# Redesigning a minibinder against a Streptomyces DUF4259 protein

The target is a DUF4259 domain-containing protein from Streptomyces, possibly just one domain of it.

Target sequence: MAHWVAGQIADGSLDPAVGTHLIWADIAYDLGYPVELEPLVHCAHNLDGWEESWGVSVEELNGEAVEAAKQFLSKGSAVGAGD

The site is mostly helical. It offers an aromatic patch (Trp24, Tyr29, Tyr33), two histidines (His42, His45) and several acidic side chains, including Glu38, Asp48 and Glu52. A 75-residue minibinder meets it with two helices.

Starting binder: SMKRIIEILEELIELTAMPLILIKKYKRIAKDKNSSELERKISKKKIKKYKPFVKVTYDRHMKAVEEEIERIKNQ

The predicted pose of the binder on its target:
Amino acid sequence: MAHWVAGQIADGSLDPAVGTHLIWADIAYDLGYPVELEPLVHCAHNLDGWEESWGVSVEELNGEAVEAAKQFLSKGSAVGAGD
Amino acid sequence: SMKRIIEILEELIELTAMPLILIKKYKRIAKDKNSSELERKISKKKIKKYKPFVKVTYDRHMKAVEEEIERIKNQ
């Protein structure tokens, strides 16, 4: 599930490249690319194409993926709480 | 506002630039006879993942542009 994978990315248990790839290729793809997963899919694409990323390091891309995962988890929580 | 429309289009470009670059790259690999059979197979699978993302993202953002145009008309 996307929420479980994002949690593993956020707490450092899962390599961001591996985790965002799972979210993109196995979860978002099968769900038709729901808008809620867009930031994590974006991270997966940048990590998949890191050599083409105009000098952005893998370390920077990993950090962006961790932040995107935290935002995804935060939005999932906040929806029920009313912002 | 026209500023909001520009922001939507900039976001679309940001989201789709890497997928479009990689689609072109993987098409070259898939057609290159010097590529291994495994490389060609992986490249074709990647293209199948990227293309629907580009289409869905484009459609979603263009719908947002249409809605903003309608909002401007009704202000």

All the structures and effects described here are computed from models of the interface, and none is measured. Each round makes one change to the working design, the best so far.

1. Valine 56 to threonine alters a residue on the binder's second helix that rests against target Tyr33. Computed binding goes down. Threonine keeps the contact, so the likely cost is a hydroxyl where a methyl suited the ring better.

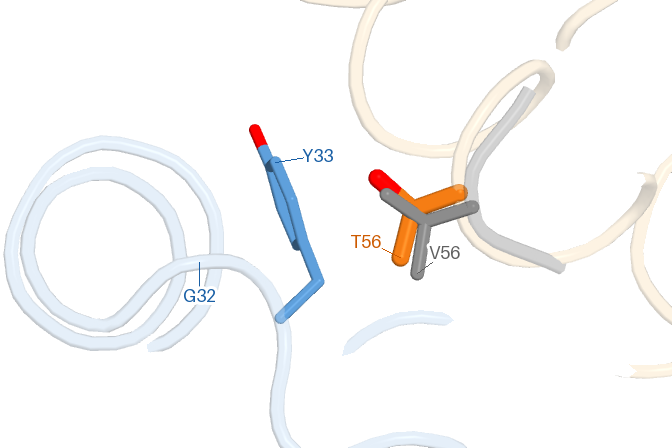
Binder valine 56 (old side chain, gray) to threonine (new, orange), with target Gly32 and Tyr33 (blue). Here and below, any dashes link polar atoms that lie close in one sampled model; the discussion ignores those that don't recur across predictions.

2. Tyrosine 50 to arginine replaces a second-helix ring that lies against target Trp24 and His45 and hydrogen-bonds to Asp48. The modelled interface holds about level, and tyrosine stays. Arginine touches both target rings, hydrogen-bonds to His45 and forms a salt bridge with Asp48. The cost of ordering and desolvating it may cancel those gains.

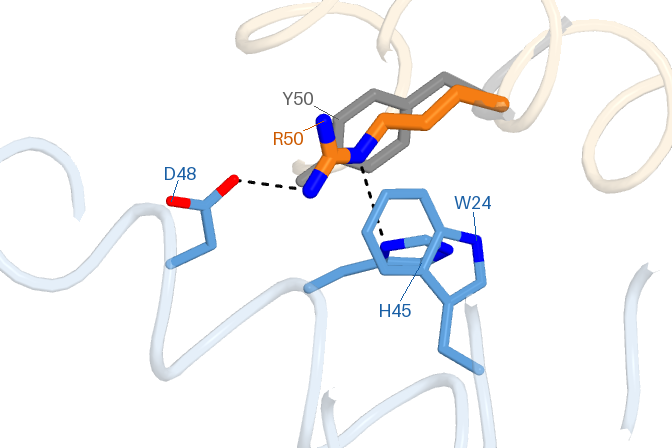
Binder tyrosine 50 to arginine, with target Trp24, His45 and Asp48.

3. Further along that helix, Arg60 hydrogen-bonds to the target's Tyr33 backbone, leans on Val35 and pairs with Glu38. Changing arginine 60 to histidine is predicted to destabilize the complex greatly. Histidine only grazes target Val35 and Glu38, while binder Lys49 loses its hydrogen bond to target Ala25 and its contact with Tyr29. A shorter, mostly neutral side chain probably cannot replace arginine's polar links.

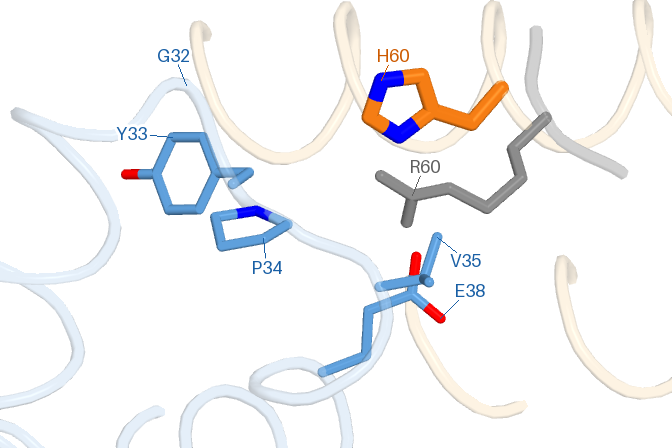
Binder arginine 60 to histidine, with target Tyr33, Val35 and Glu38.

4. Lysine 46 to alanine concerns a second-helix residue that forms a salt bridge with target Asp48. The variant underperforms in silico. Alanine makes no lasting contact with the target, which suggests that the charge pair is worth having.

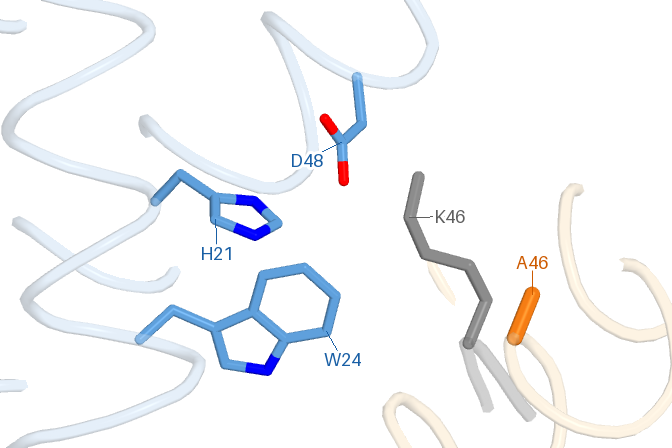
Binder lysine 46 to alanine, with target His21, Trp24 and Asp48.

5. On the first helix, methionine 18 to tyrosine changes a side chain lying across target Gly49, Glu52 and Ser53. The modelled interface deteriorates sharply. The binder can no longer be placed reliably, so there are no new contacts to read. Possibly a rigid ring does not fit where flexible methionine does.

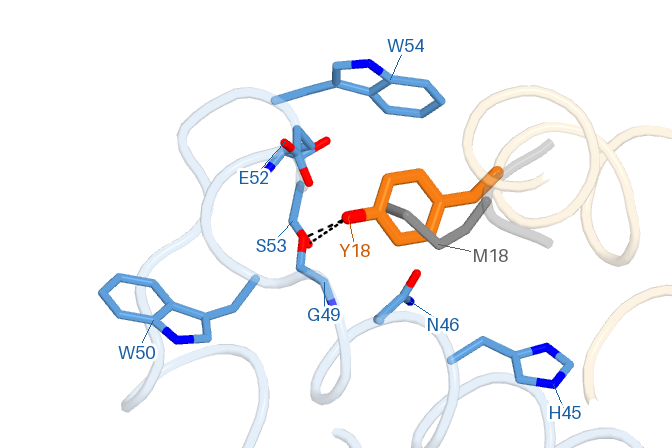
Binder methionine 18 to tyrosine, with target His45, Gly49, Glu52 and Ser53.

6. Arginine 60 to isoleucine returns to the residue spanning target Tyr33, Val35 and Glu38. Computed binding drops. Isoleucine merely brushes Tyr33, and presumably lacks both the reach and the charge to engage Glu38.

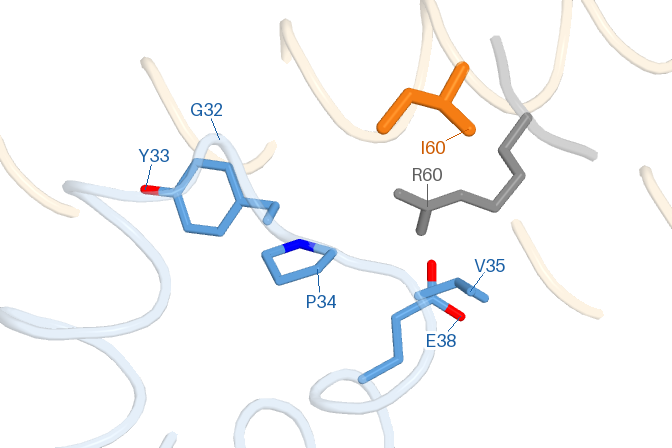
Binder arginine 60 to isoleucine, with target Tyr33, Val35 and Glu38.

7. Next door, histidine 61 to arginine replaces a residue that only just reaches target Glu38. This is predicted to stabilize the complex, and it enters the working design. Arg61 forms a salt bridge with Glu38, and binder Glu11 no longer sits close to that like charge. Both added attraction and reduced repulsion may contribute.

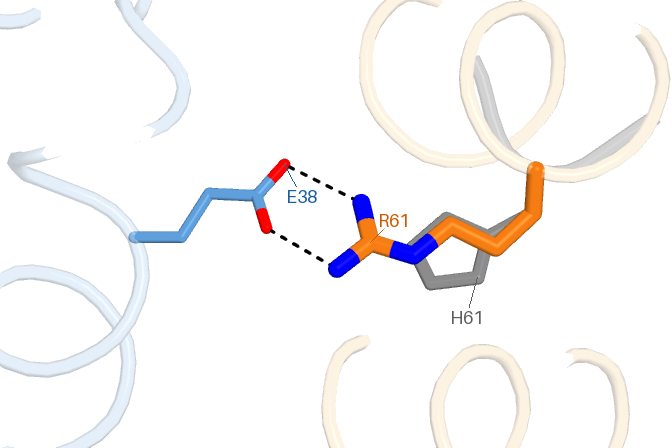
Binder histidine 61 to arginine, with target Glu38.

8. Tyrosine 50 to phenylalanine revisits the ring against target Trp24 and His45, whose hydroxyl bonds to Asp48. The modelled interface improves, and the change is kept. Phenylalanine retains both ring contacts. Target Asp48 picks up a contact with binder Leu22 and regains the hydrogen bond from binder Tyr26 seen at the start, while binder Lys25 loses a salt bridge to target Glu52. The hydroxyl seems dispensable, and removing it may let Asp48 settle against other partners.

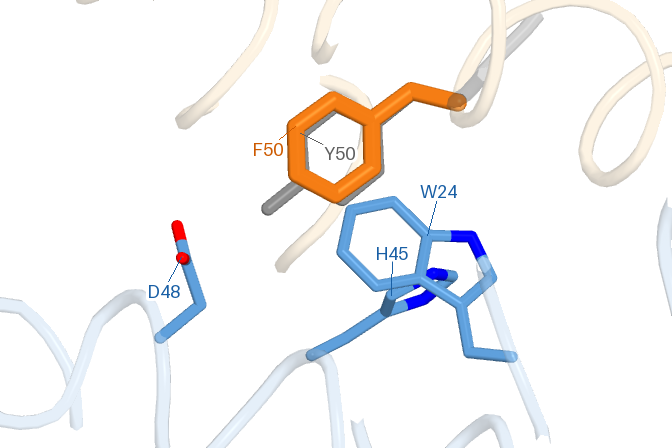
Binder tyrosine 50 to phenylalanine, with target Trp24, His45 and Asp48.

9. Tyrosine 26 to phenylalanine makes the same swap on the first helix, again at a hydrogen-bond partner of target Asp48. Here computed binding goes down. Phe26 finds no persistent contact, so the hydroxyl appears to be this residue's only real hold on the target, whereas position 50 also has its ring engaged.

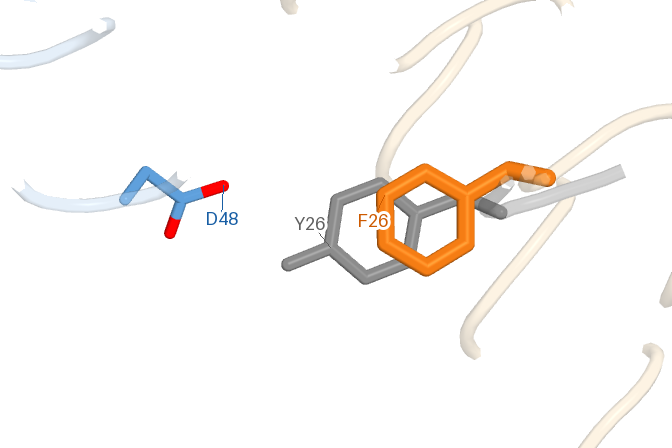
Binder tyrosine 26 to phenylalanine, with target Asp48.

10. Tyrosine 26 to proline starts from that same hydrogen bond to target Asp48. The variant underperforms badly in silico, and no trustworthy arrangement of the complex emerges. Besides removing the hydroxyl, proline probably distorts the first helix, since it cannot donate a backbone hydrogen bond.

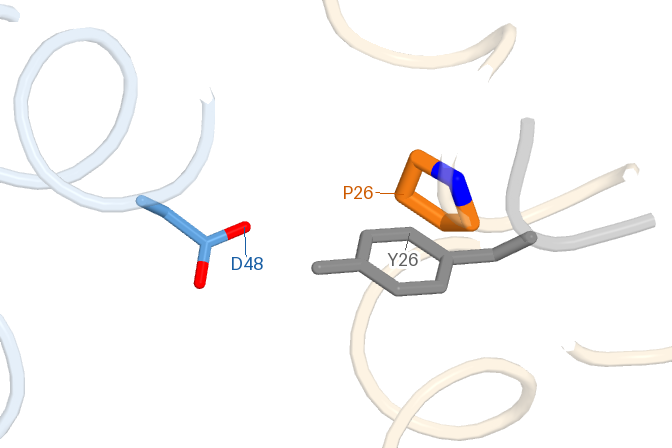
Binder tyrosine 26 to proline, with target Asp48.

11. Methionine 18 to threonine alters a side chain that now touches target His45, Gly49, Glu52, Ser53 and Trp54. The change is predicted to destabilize the complex. Threonine keeps His45 and hydrogen-bonds to target Asn46 but gives up the rest. Among other shifts, binder Leu22 and Tyr26 let go of target Asp48. One local hydrogen bond apparently does not repay the loss of methionine's long, adaptable surface.

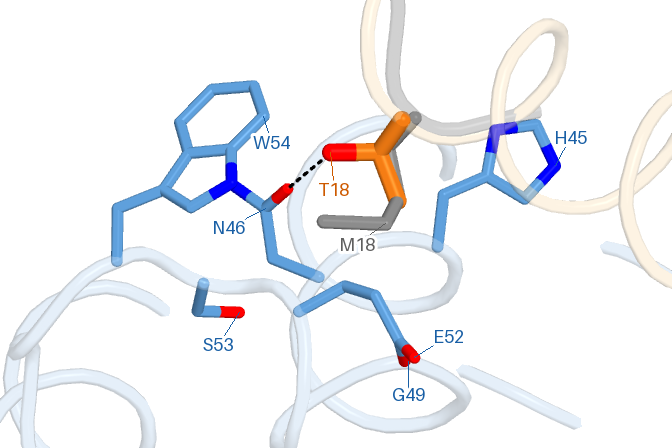
Binder methionine 18 to threonine, with target His45, Asn46, Gly49 and Glu52.

12. Arginine 60 to tyrosine puts a polar aromatic at the position contacting the target's Tyr33 backbone, Val35 and Glu38. The modelled interface deteriorates. Only the Val35 contact survives, and binder Pro52 comes away from target Tyr33. The missing salt bridge and hydrogen bond are the likely cause.

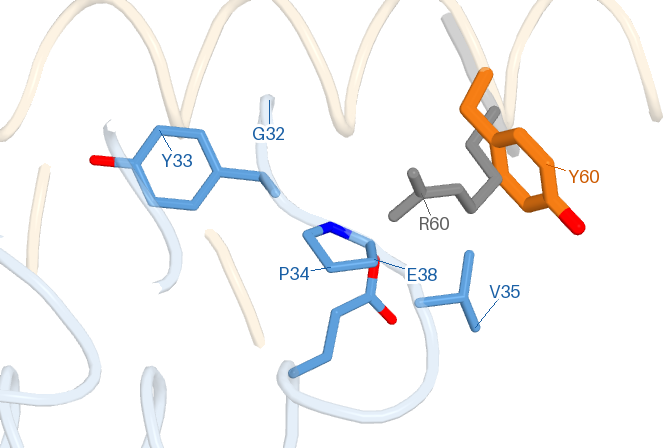
Binder arginine 60 to tyrosine, with target Tyr33, Val35 and Glu38.

13. Arginine 60 to phenylalanine offers those same three target partners a plain ring. Computed binding falls steeply. Phenylalanine touches only Val35. Some packing appears elsewhere, but binder Tyr26 and Lys49 lose their hydrogen bonds to target Asp48 and Ala25, respectively. These wider losses may explain why it fares worse than tyrosine.

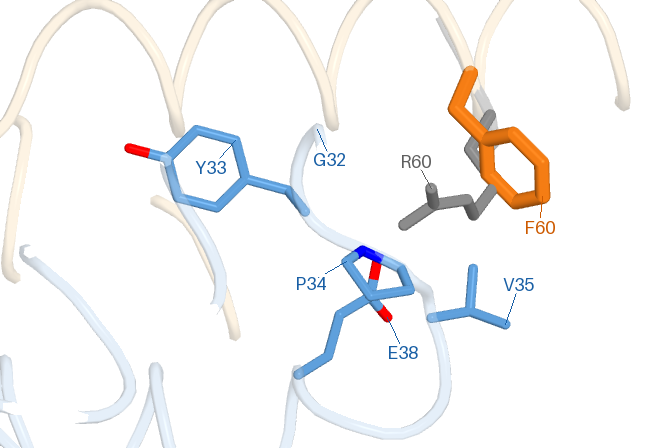
Binder arginine 60 to phenylalanine, with target Tyr33, Val35 and Glu38.

14. Proline 52 to leucine changes a second-helix residue sitting against target Tyr33. The variant outperforms the working design in silico and takes its place. Leucine reaches both Tyr29 and Tyr33, and binder Lys46 gains target Trp24, although binder Met18 and Val56 lose contact with target Ser53 and Tyr33, respectively. Fuller coverage of the aromatic patch is a plausible reason, as is a more regular helix.

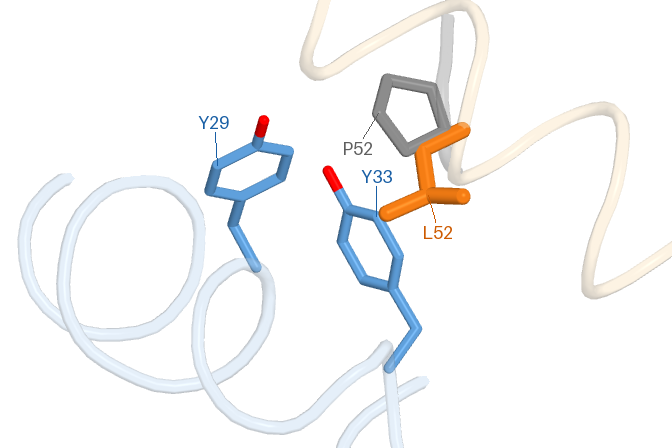
Binder proline 52 to leucine, with target Tyr29 and Tyr33.

15. Phenylalanine 50 to isoleucine exchanges the ring against target Trp24 and His45 for a branched chain. Computed binding is essentially unchanged, so phenylalanine remains. Isoleucine holds only Trp24, while binder Leu22 trades target Gly49 for His45, perhaps compensating. Nonpolar character may matter more here than aromaticity.

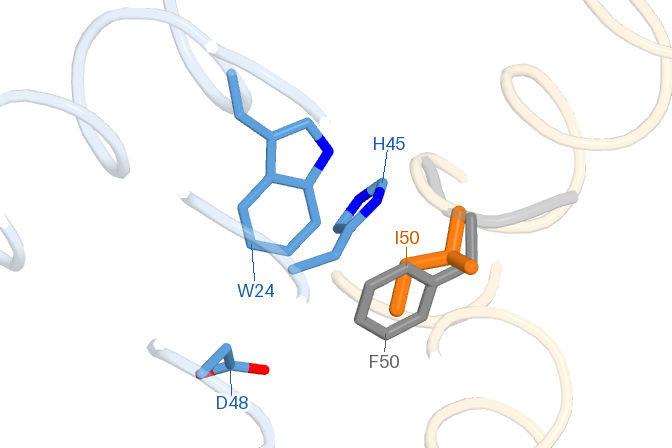
Binder phenylalanine 50 to isoleucine, with target Trp24, His45 and Asp48.

16. Leucine 15 to phenylalanine enlarges a first-helix residue resting on target His42. The variant performs about equally in silico, and leucine is retained. Phenylalanine touches His42 and Glu38, and that target glutamate also gains contacts with binder Phe53, Thr57 and Arg60. The contacts do not explain why no benefit follows.

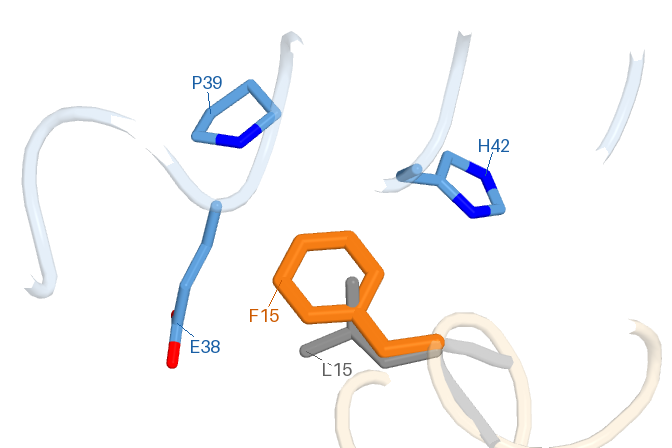
Binder leucine 15 to phenylalanine, with target Glu38, Pro39 and His42.

The best design comes from round 14 and carries histidine 61 to arginine, tyrosine 50 to phenylalanine and proline 52 to leucine. It far outperforms the starting binder in silico, and its interface is predicted with confidence.

Final binder: SMKRIIEILEELIELTAMPLILIKKYKRIAKDKNSSELERKISKKKIKKFKLFVKVTYDRRMKAVEEEIERIKNQ

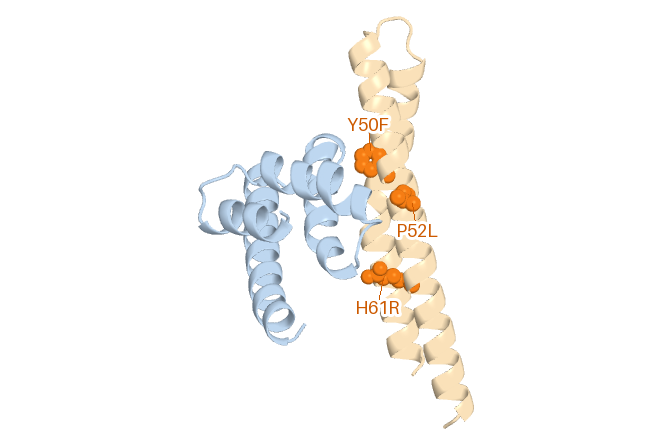
The final complex, with the target pale blue, the binder pale orange and the side chains that differ from the start as orange spheres.

The predictions favor a binder that answers the target's acids with charge and hydrogen bonds. Target Glu38 is best served by arginines at binder positions 60 and 61, and target Asp48 by binder Lys46 and the hydroxyl of Tyr26. Against the target's rings, the models prefer nonpolar side chains: phenylalanine or isoleucine at binder position 50 and leucine at 52. Position 18 does best with long, flexible methionine, while 15 accepts leucine or phenylalanine. Binder Lys49 and Phe53 also contact the target's rings, though neither is varied.

The models argue against replacing binder Arg60, trimming Lys46, putting tyrosine or threonine at 18, threonine at 56, or proline at 26. They also suggest judging each hydroxyl separately, since the one at binder position 50 is better removed and the one at 26 better kept.